# Side-chain replacements in a minibinder against a Deinococcus RNA-binding protein

The target was an RNA-binding protein, or possibly one domain of it, from an unclassified Deinococcus: AAAAHGFHDPHHVKPGVGEATRVFLRRRPAHLILRGENHPDTLHLLTLARQSGVPVTTQADLPYLAVATIAGGAE

The starting design was a minibinder of 77 residues: SLAGRRLAERVFARMGRNLRAVKEAFPGDPATFRRHVAIMVKAFNDRPPPLPDIVVDEQGFRFTQRDGRLTVELLPQ

The two are predicted to dock like this:
Amino acid sequence: AAAAHGFHDPHHVKPGVGEATRVFLRRRPAHLILRGENHPDTLHLLTLARQSGVPVTTQADLPYLAVATIAGGAE
Amino acid sequence: SLAGRRLAERVFARMGRNLRAVKEAFPGDPATFRRHVAIMVKAFNDRPPPLPDIVVDEQGFRFTQRDGRLTVELLPQ
């Protein structure tokens, strides 16, 4: 298995409503993936994504209510 | 420190814009807005950045950082 150096991952995956929220508090994520667009615990994330131009996709079988991704770079 | 103060001001300016956006998404529904504010503040406090004790007003919100914890209040308009 390739040893990761942690500096060249083009996407960082931040699963969970809390992690996705913290991404939005500190930066603009690259993508937001939601289990559903109407879940009450993620409506703030959908609103922030639409305000910021962050692409949103819906995936009904997502094991978390929300996942945010970030482009590469330190964080 | 001065660097810590500048960081706190940037963080809370961004958070203020985010909270304002959520507030505008739920006009006339303060309970839903407060619930979402609580989710965002909890997310912040679960893994807080290393900020100094400070009070910052942004976007009609007061951010009070004290003893490693953030509290947020909506200021009167």

The site spanned two target helices and their adjoining loops. One helix supplied Gly18, Thr21, Arg22, Phe24, Leu25 and Arg26, and the other Leu43, His44 and Leu48, giving a largely nonpolar patch with charged edges. The binder covered it with two helices and the loop following each.

The structures and all effects on binding were computed by prediction, not measured. Every replacement was made in the binder, and each mutant was built from and compared with the incumbent, the best design up to that point.

## Methionine 40 to asparagine and aspartate 46 to tryptophan

Predicted affinity fell steeply for this mutant, and the starting design stayed. In the binder's second helix, Met40 had rested against the target's Thr21 and His44, while Asp46 only grazed its Arg22. The mutant could not be placed reliably, so there were no new contacts to read. A short polar amide probably fills methionine's space poorly, but the tryptophan could also have been responsible.

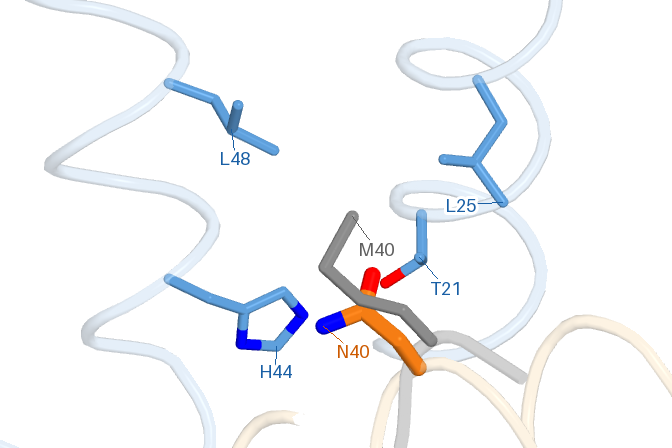
Methionine 40 to asparagine, with the old side chain in gray, the new one in orange and target residues Thr21, Leu25, His44 and Leu48 in blue. These views use one predicted model apiece and draw its polar contacts as dashes; only those that persist from model to model count as bonds in the text.

## Valine 22 to isoleucine

With isoleucine present, the binder's predicted hold stayed about the same, and valine was kept. Both side chains reached from the first helix to the target's Leu48, and the binder's Met40 picked up a contact with target Leu25. Either branched hydrophobic residue seemed adequate.

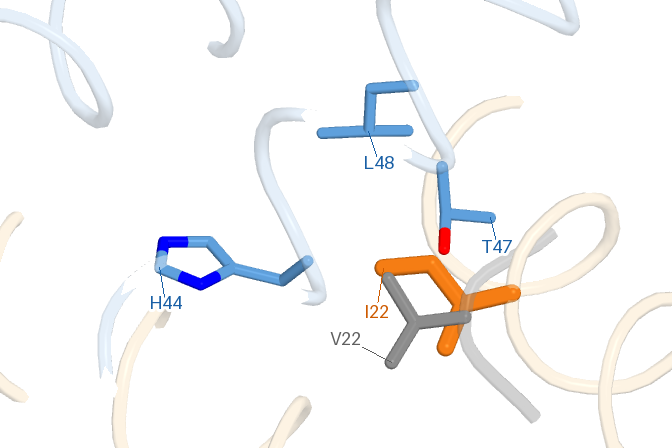
Valine 22 to isoleucine, beside the target's His44, Thr47 and Leu48.

## Asparagine 18 to phenylalanine

Against the incumbent, this mutant was predicted to be equivalent, and it was set aside. Asn18, in the first helix, had touched target Leu48 and hydrogen-bonded to the backbone of target Phe24. The ring kept the packing and gave up the bond, while the binder's Met40 again reached target Leu25. The bond was apparently dispensable, or else nonpolar contact made up for it.

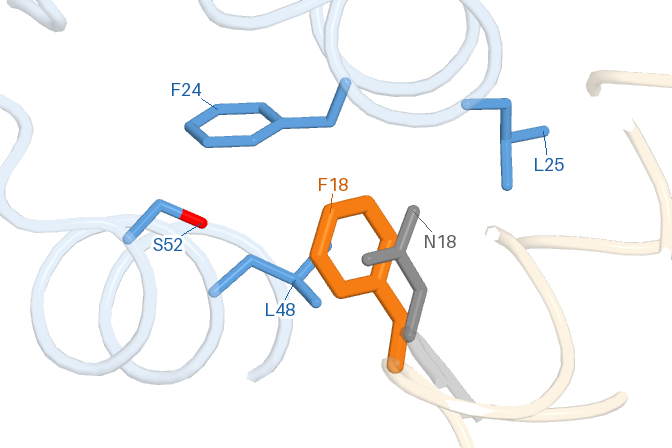
Asparagine 18 to phenylalanine, with target residues Phe24, Leu25, Leu48 and Ser52.

## Alanine 43 to valine

With valine here, the binder was expected to bind less avidly, so alanine stayed. Ala43, in the second helix, had lain against the target's Gly18 and Thr21 and made a backbone hydrogen bond to its Arg22. No dependable arrangement emerged for the mutant. A glycine lets a neighbouring helix come very close, and a branched side chain may have hindered that approach.

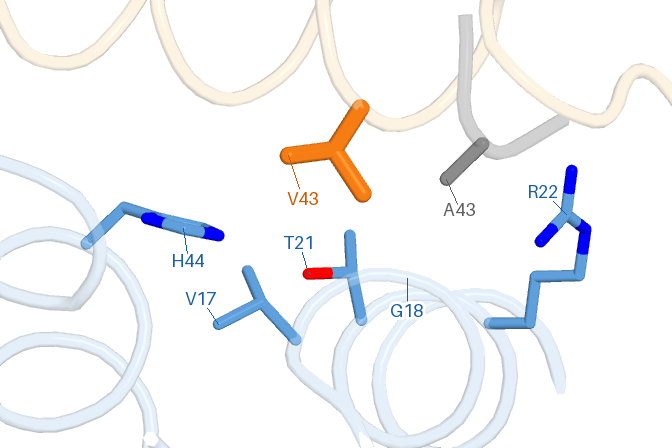
Alanine 43 to valine, among the target's Val17, Gly18, Thr21 and Arg22.

## Glutamate 24 to aspartate and methionine 40 to arginine

Had this pair been adopted, the prediction was for a far weaker hold, and the incumbent stood. The binder's Glu24, in the first helix, had no consistent partner on the target, whereas its Met40 lay on target Thr21 and His44. The mutant's placement was too uncertain to interpret. Burying a charge at position 40 was the likelier cause, though neither replacement was tested alone.

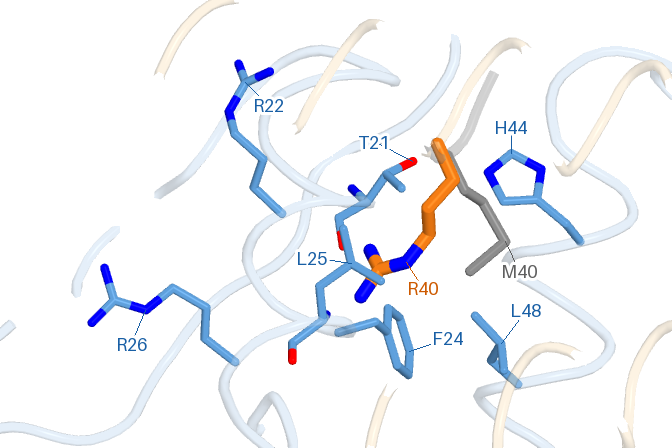
Methionine 40 to arginine, laid onto the earlier design's pose, with target residues including Thr21, Leu25 and His44.

## Arginine 14 to tryptophan and alanine 21 to glutamate

For this mutant, expected binding was far weaker than the incumbent's, and both replacements were dropped. From the first helix, Arg14 had run along the target's Leu25, Arg26 and Arg27 and hydrogen-bonded to the backbone of its Phe24. The binder's Ala21 had just brushed target Thr47, Leu48 and Gln51. No trustworthy complex was obtained afterwards. Losing arginine's hydrogen bonding could have hurt, as could putting a carboxylate beside a leucine.

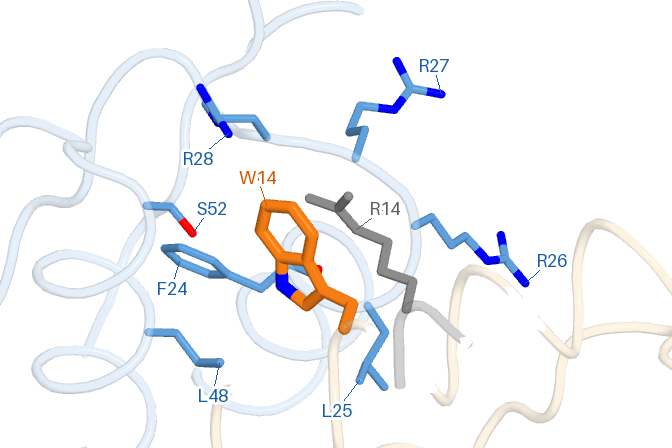
Arginine 14 to tryptophan, alongside the target segment from Phe24 to Arg28.

## Arginine 47 to histidine

Predicted affinity was flat, so histidine was not taken up. In the loop after the second helix, Arg47 had formed a salt bridge with target Glu19 while lying against the similarly charged target Arg22. Histidine still touched Arg22 and made a backbone hydrogen bond to target Arg26. Removing an attraction and a repulsion together may have left the balance unchanged.

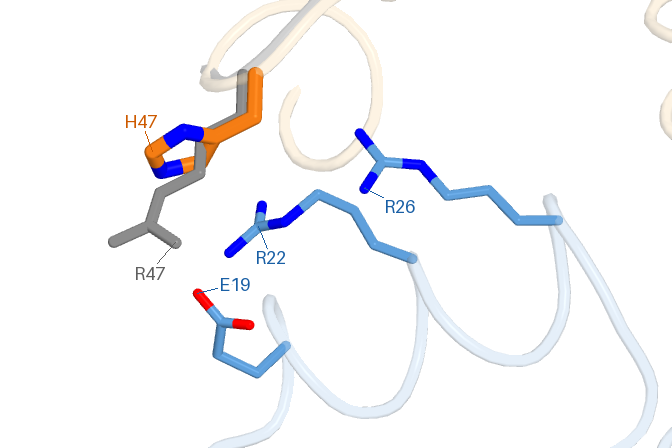
Arginine 47 to histidine, near the target's Glu19, Arg22 and Arg26.

## Methionine 15 to phenylalanine and arginine 66 to valine

With both replacements present, the hold was predicted to tighten, and this mutant became the incumbent. Phe15, in the first helix, lay on target Leu25 as methionine had. Position 66, in the binder's second strand, had no lasting target contact before or after. Elsewhere, the binder's Arg47 gained a backbone hydrogen bond to target Arg26. A broad, rigid ring may cover the leucine better, but the two contributions could not be separated.

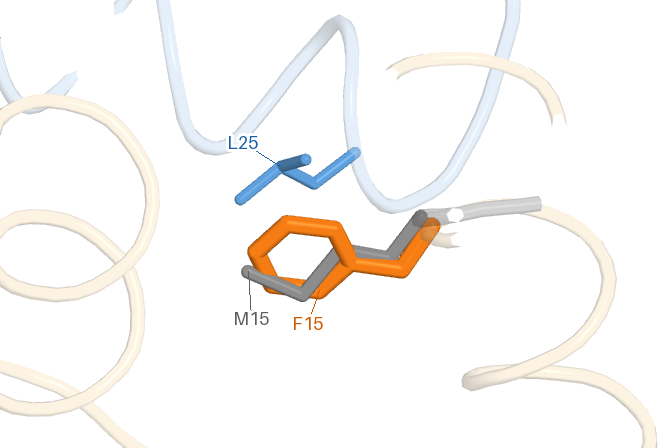
Methionine 15 to phenylalanine, next to target Leu25.

## Arginine 47 to aspartate

Set against the incumbent, this mutant was predicted to be better, and it was carried forward. Aspartate kept the contact with target Arg22 and the backbone hydrogen bond to target Arg26. It exchanged the salt bridge to target Glu19 for one to Arg26, and no longer put a positive charge beside Arg22. An acid plausibly suited the two arginines, at least in this version of the binder.

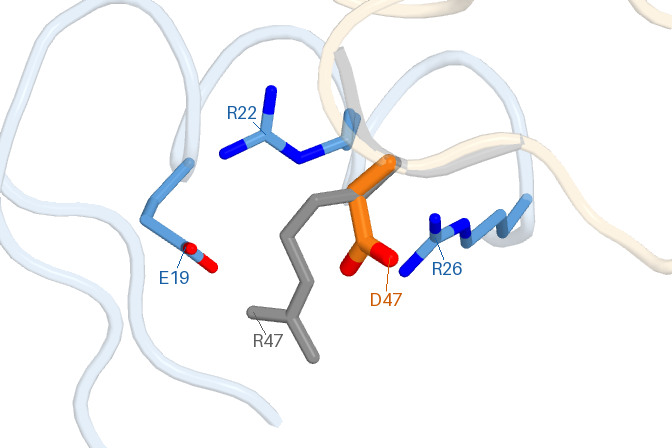
Arginine 47 to aspartate, with target residues Glu19, Arg22 and Arg26.

## Arginine 14 to aspartate and aspartate 47 to glutamate

With these two, the binder was expected to bind less avidly, and neither was kept. Arg14 had bonded to the backbones of target Phe24 and Arg27 and lain along the residues between them, but Asp14 made no persistent contact. The binder's Glu47 moved its salt bridge from target Arg26 to Arg22 and came near the like charge of target Glu19. Either could explain the loss, which a new contact between the binder's Ile39 and target Asp41 did not offset.

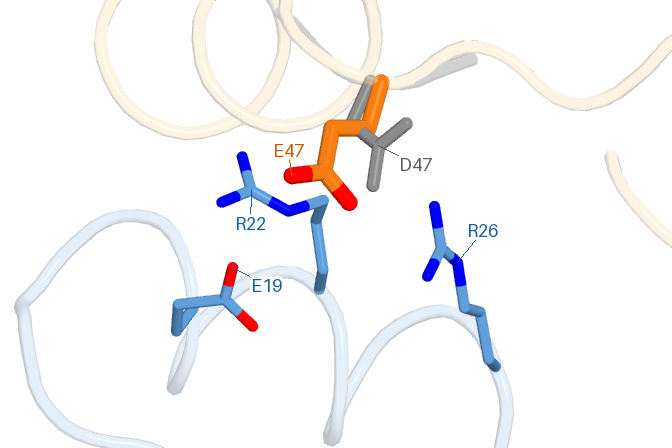
Aspartate 47 to glutamate, beside the target's Glu19, Arg22 and Arg26.

## Phenylalanine 44 to tryptophan

Were tryptophan adopted, the target was predicted to be held about equally tightly, so phenylalanine remained. This second-helix ring had covered target Leu25, and the larger indole reached target Arg26 as well. The binder gained contacts with the target's Gln51, Thr47 and Leu25, but lost some with its Phe24, Leu43 and His44. The interface seemed to have been rearranged without net benefit.

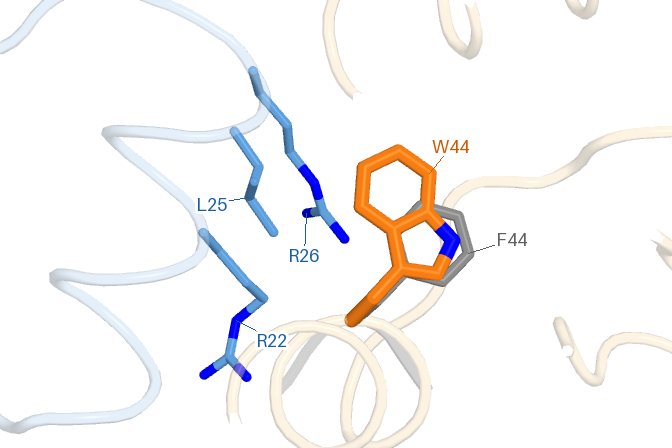
Phenylalanine 44 to tryptophan, with target Arg22, Leu25 and Arg26.

## Histidine 36 to glutamine

For the glutamine mutant, expected binding was stronger than the incumbent's, and it took over. His36, in the second helix, had touched target Leu43 and His44 and hydrogen-bonded to the latter's backbone. Glutamine kept only the packing against His44, so the local contacts did not explain the gain. The binder may have settled differently, since its Arg14 gained a hydrogen bond to the backbone of target Leu25 and its Ile39 reached target Asp41.

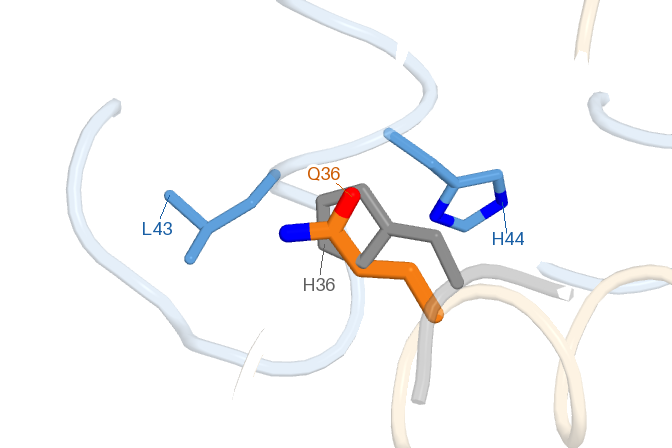
Histidine 36 to glutamine, near the target's Leu43 and His44.

## Aspartate 46 to glutamate

Computed affinity stayed level, and aspartate was retained. The longer side chain turned a glancing contact with target Arg22 into a salt bridge. Such pairs at the edge of an interface often barely repay the cost of shedding water and fixing flexible side chains, which may have been the case here.

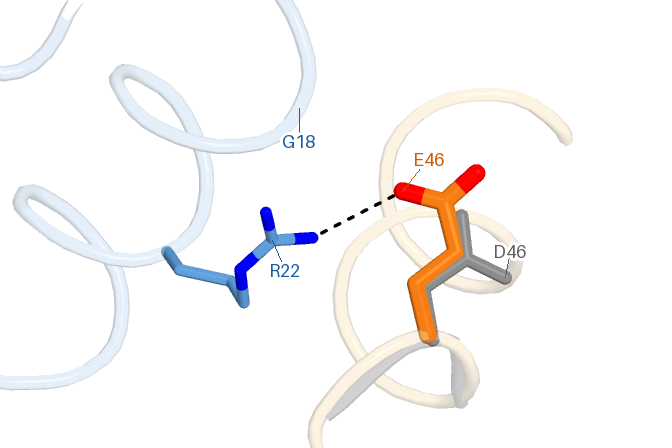
Aspartate 46 to glutamate, with target Gly18 and Arg22.

## Alanine 43 to leucine and aspartate 46 to glutamate

With this pair present, the predicted hold loosened greatly, and the mutant was discarded. Leucine kept alanine's contacts and added target Val17, while the binder's Glu46 only skimmed target Arg22. Elsewhere the binder's Asn18 and Gln36 gained contacts, but its Arg14, Val22 and Ala25 lost some. Because the glutamate alone had been neutral, leucine was the likely cause, perhaps by wedging the helices out of their close fit.

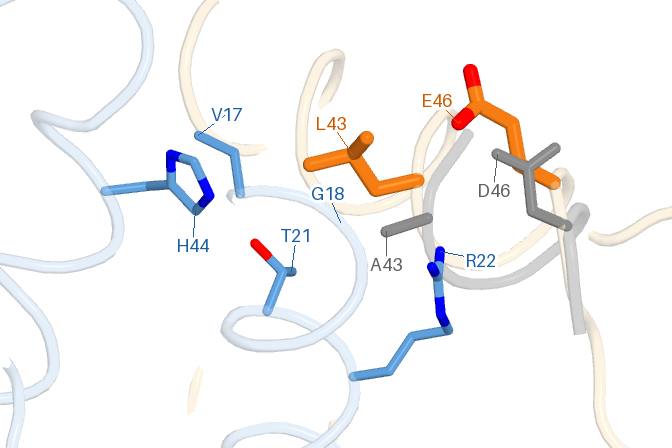
Alanine 43 to leucine and aspartate 46 to glutamate, with the target's Val17, Gly18, Thr21 and Arg22.

## Lysine 23 to leucine

Compared with the incumbent, this mutant came out equivalent in the prediction and was not kept. Neither side chain at this first-helix position engaged the target consistently, so the added hydrophobic surface presumably had nothing there to cover.

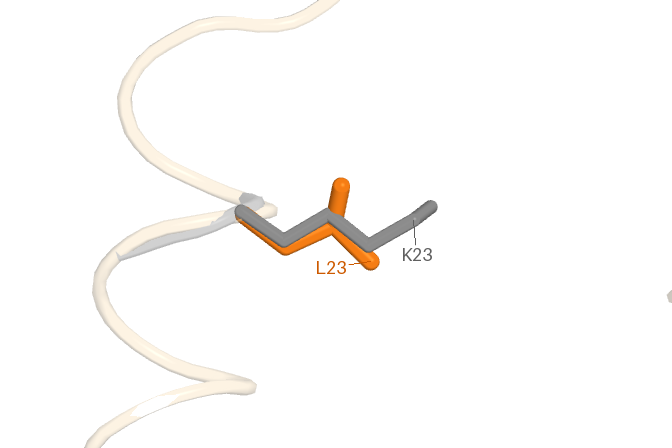
Lysine 23 to leucine, with no target residue near enough to be drawn.

## Asparagine 18 to tryptophan

With tryptophan here, the binder was predicted to bind less avidly, and asparagine stayed. The indole preserved the bond to the backbone of target Phe24 and extended the packing from target Leu48 to Gln51 and Ser52. The binder's Gln36 also gained hydrogen bonds. However, its Arg14 no longer lay against target Leu25 and Arg26, and its Val22 left target Leu48. The bulky ring appeared to win contacts at its neighbours' expense.

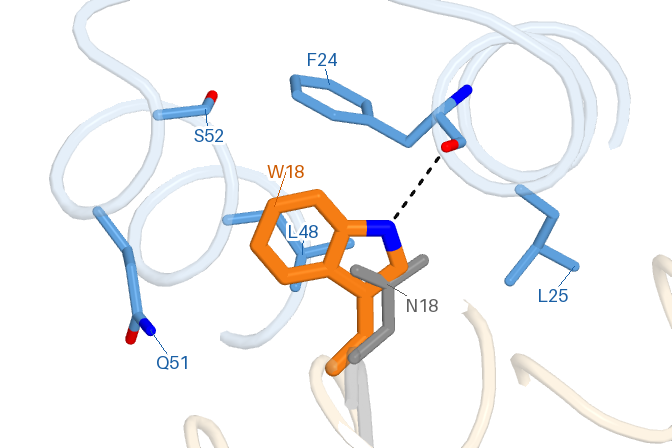
Asparagine 18 to tryptophan, among target residues Phe24, Leu25, Leu48, Gln51 and Ser52.

## Phenylalanine 26 to tyrosine

Had tyrosine been adopted, the modelled hold would have been about as tight, and the incumbent remained. Both rings, in the loop after the first helix, rested on target Leu43. The hydroxyl found no new partner on the target.

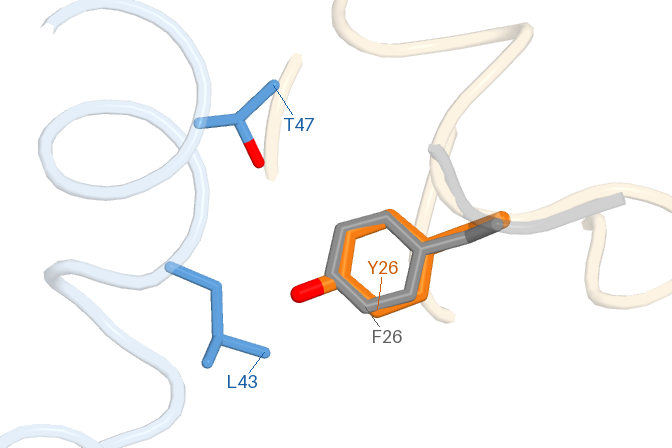
Phenylalanine 26 to tyrosine, beside the target's Leu43 and Thr47.

## Aspartate 47 to arginine

For this reversion, expected binding was on par with the incumbent's, and aspartate stayed. Arginine still touched target Arg22 and recovered the salt bridge to target Glu19, but lost the bonds to target Arg26. Meanwhile the binder's Gln36 gained contacts with target Leu43 and the backbone of His44. Aspartate's earlier advantage therefore seemed to depend on context, as position 36 had changed in between.

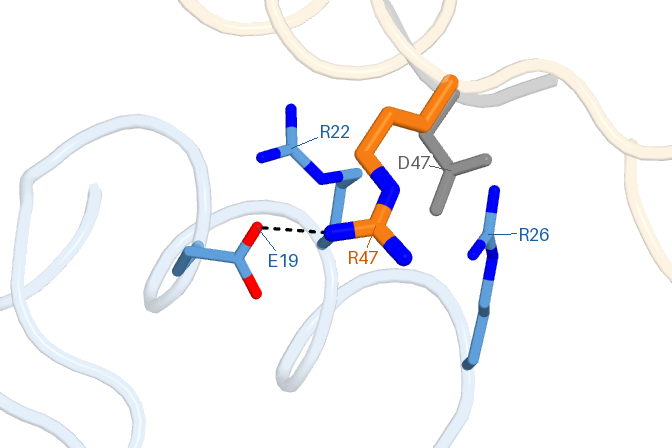
Aspartate 47 to arginine, with target Glu19, Arg22 and Arg26.

## Alanine 43 to valine in the Gln36 background

Predicted affinity went down, and alanine was kept. This time the contacts could be read: valine retained those of alanine and also pressed on target Arg22. The binder's Gln36 gained hydrogen bonds to target Pro40 and His44, but its Met40 lost touch with target Thr21. As with leucine, extra bulk seemed to disturb the fit nearby.

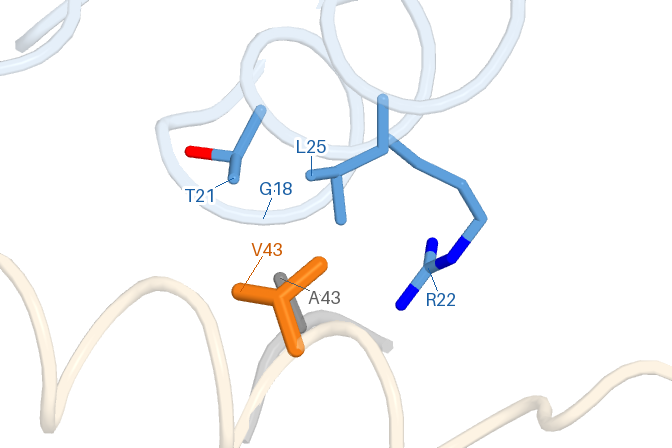
Alanine 43 to valine, near the target's Gly18, Thr21, Arg22 and Leu25.

## The final design

The best design overall was the glutamine 36 mutant: SLAGRRLAERVFARFGRNLRAVKEAFPGDPATFRRQVAIMVKAFNDDPPPLPDIVVDEQGFRFTQVDGRLTVELLPQ

It carried methionine 15 to phenylalanine, histidine 36 to glutamine, arginine 47 to aspartate and arginine 66 to valine. Its predicted binding was far better than the starting design's, and its interface was modelled with confidence.

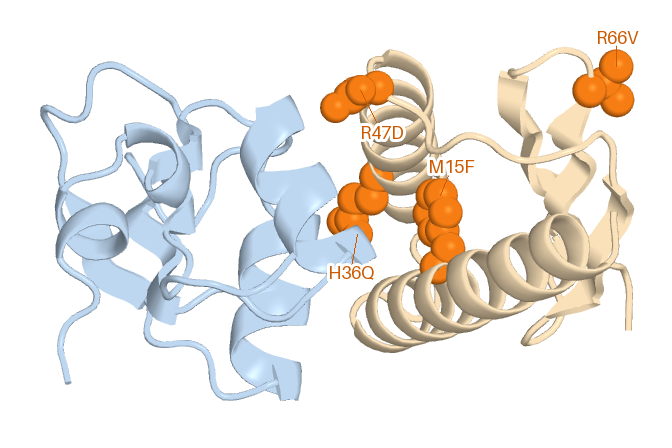
The whole final complex, with the target in pale blue, the binder in pale orange and the side chains that differ from the start as orange spheres.

## What this target wants from a binder

The predictions favored hydrophobic cover for the target's leucines: binder Phe15 and Phe44 on Leu25, binder Val22 on Leu48 and binder Phe26 on Leu43. Somewhat larger residues at 22, 26 and 44 were tolerated without benefit, and the gain with Phe15 was seen only together with Val66. In the binder's second helix, they favored a small alanine at 43 opposite target Gly18, and glutamine over histidine at 36.

The preferred designs also kept methionine at 40, across target Thr21 and His44, and arginine at 14, bonding to the target backbone at Phe24, Leu25 and Arg27. Every mutant lacking either fared worse, although each carried a second replacement. At binder position 47, aspartate paired with target Arg26 was a reasonable choice, though arginine matched it in the final background.

The predictions argued against enlarging binder position 43, against tryptophan at 18 and, less certainly, against a polar or charged residue at 40 or the loss of Arg14. An added contact or salt bridge was often not enough to improve predicted binding, particularly when existing contacts were lost in exchange.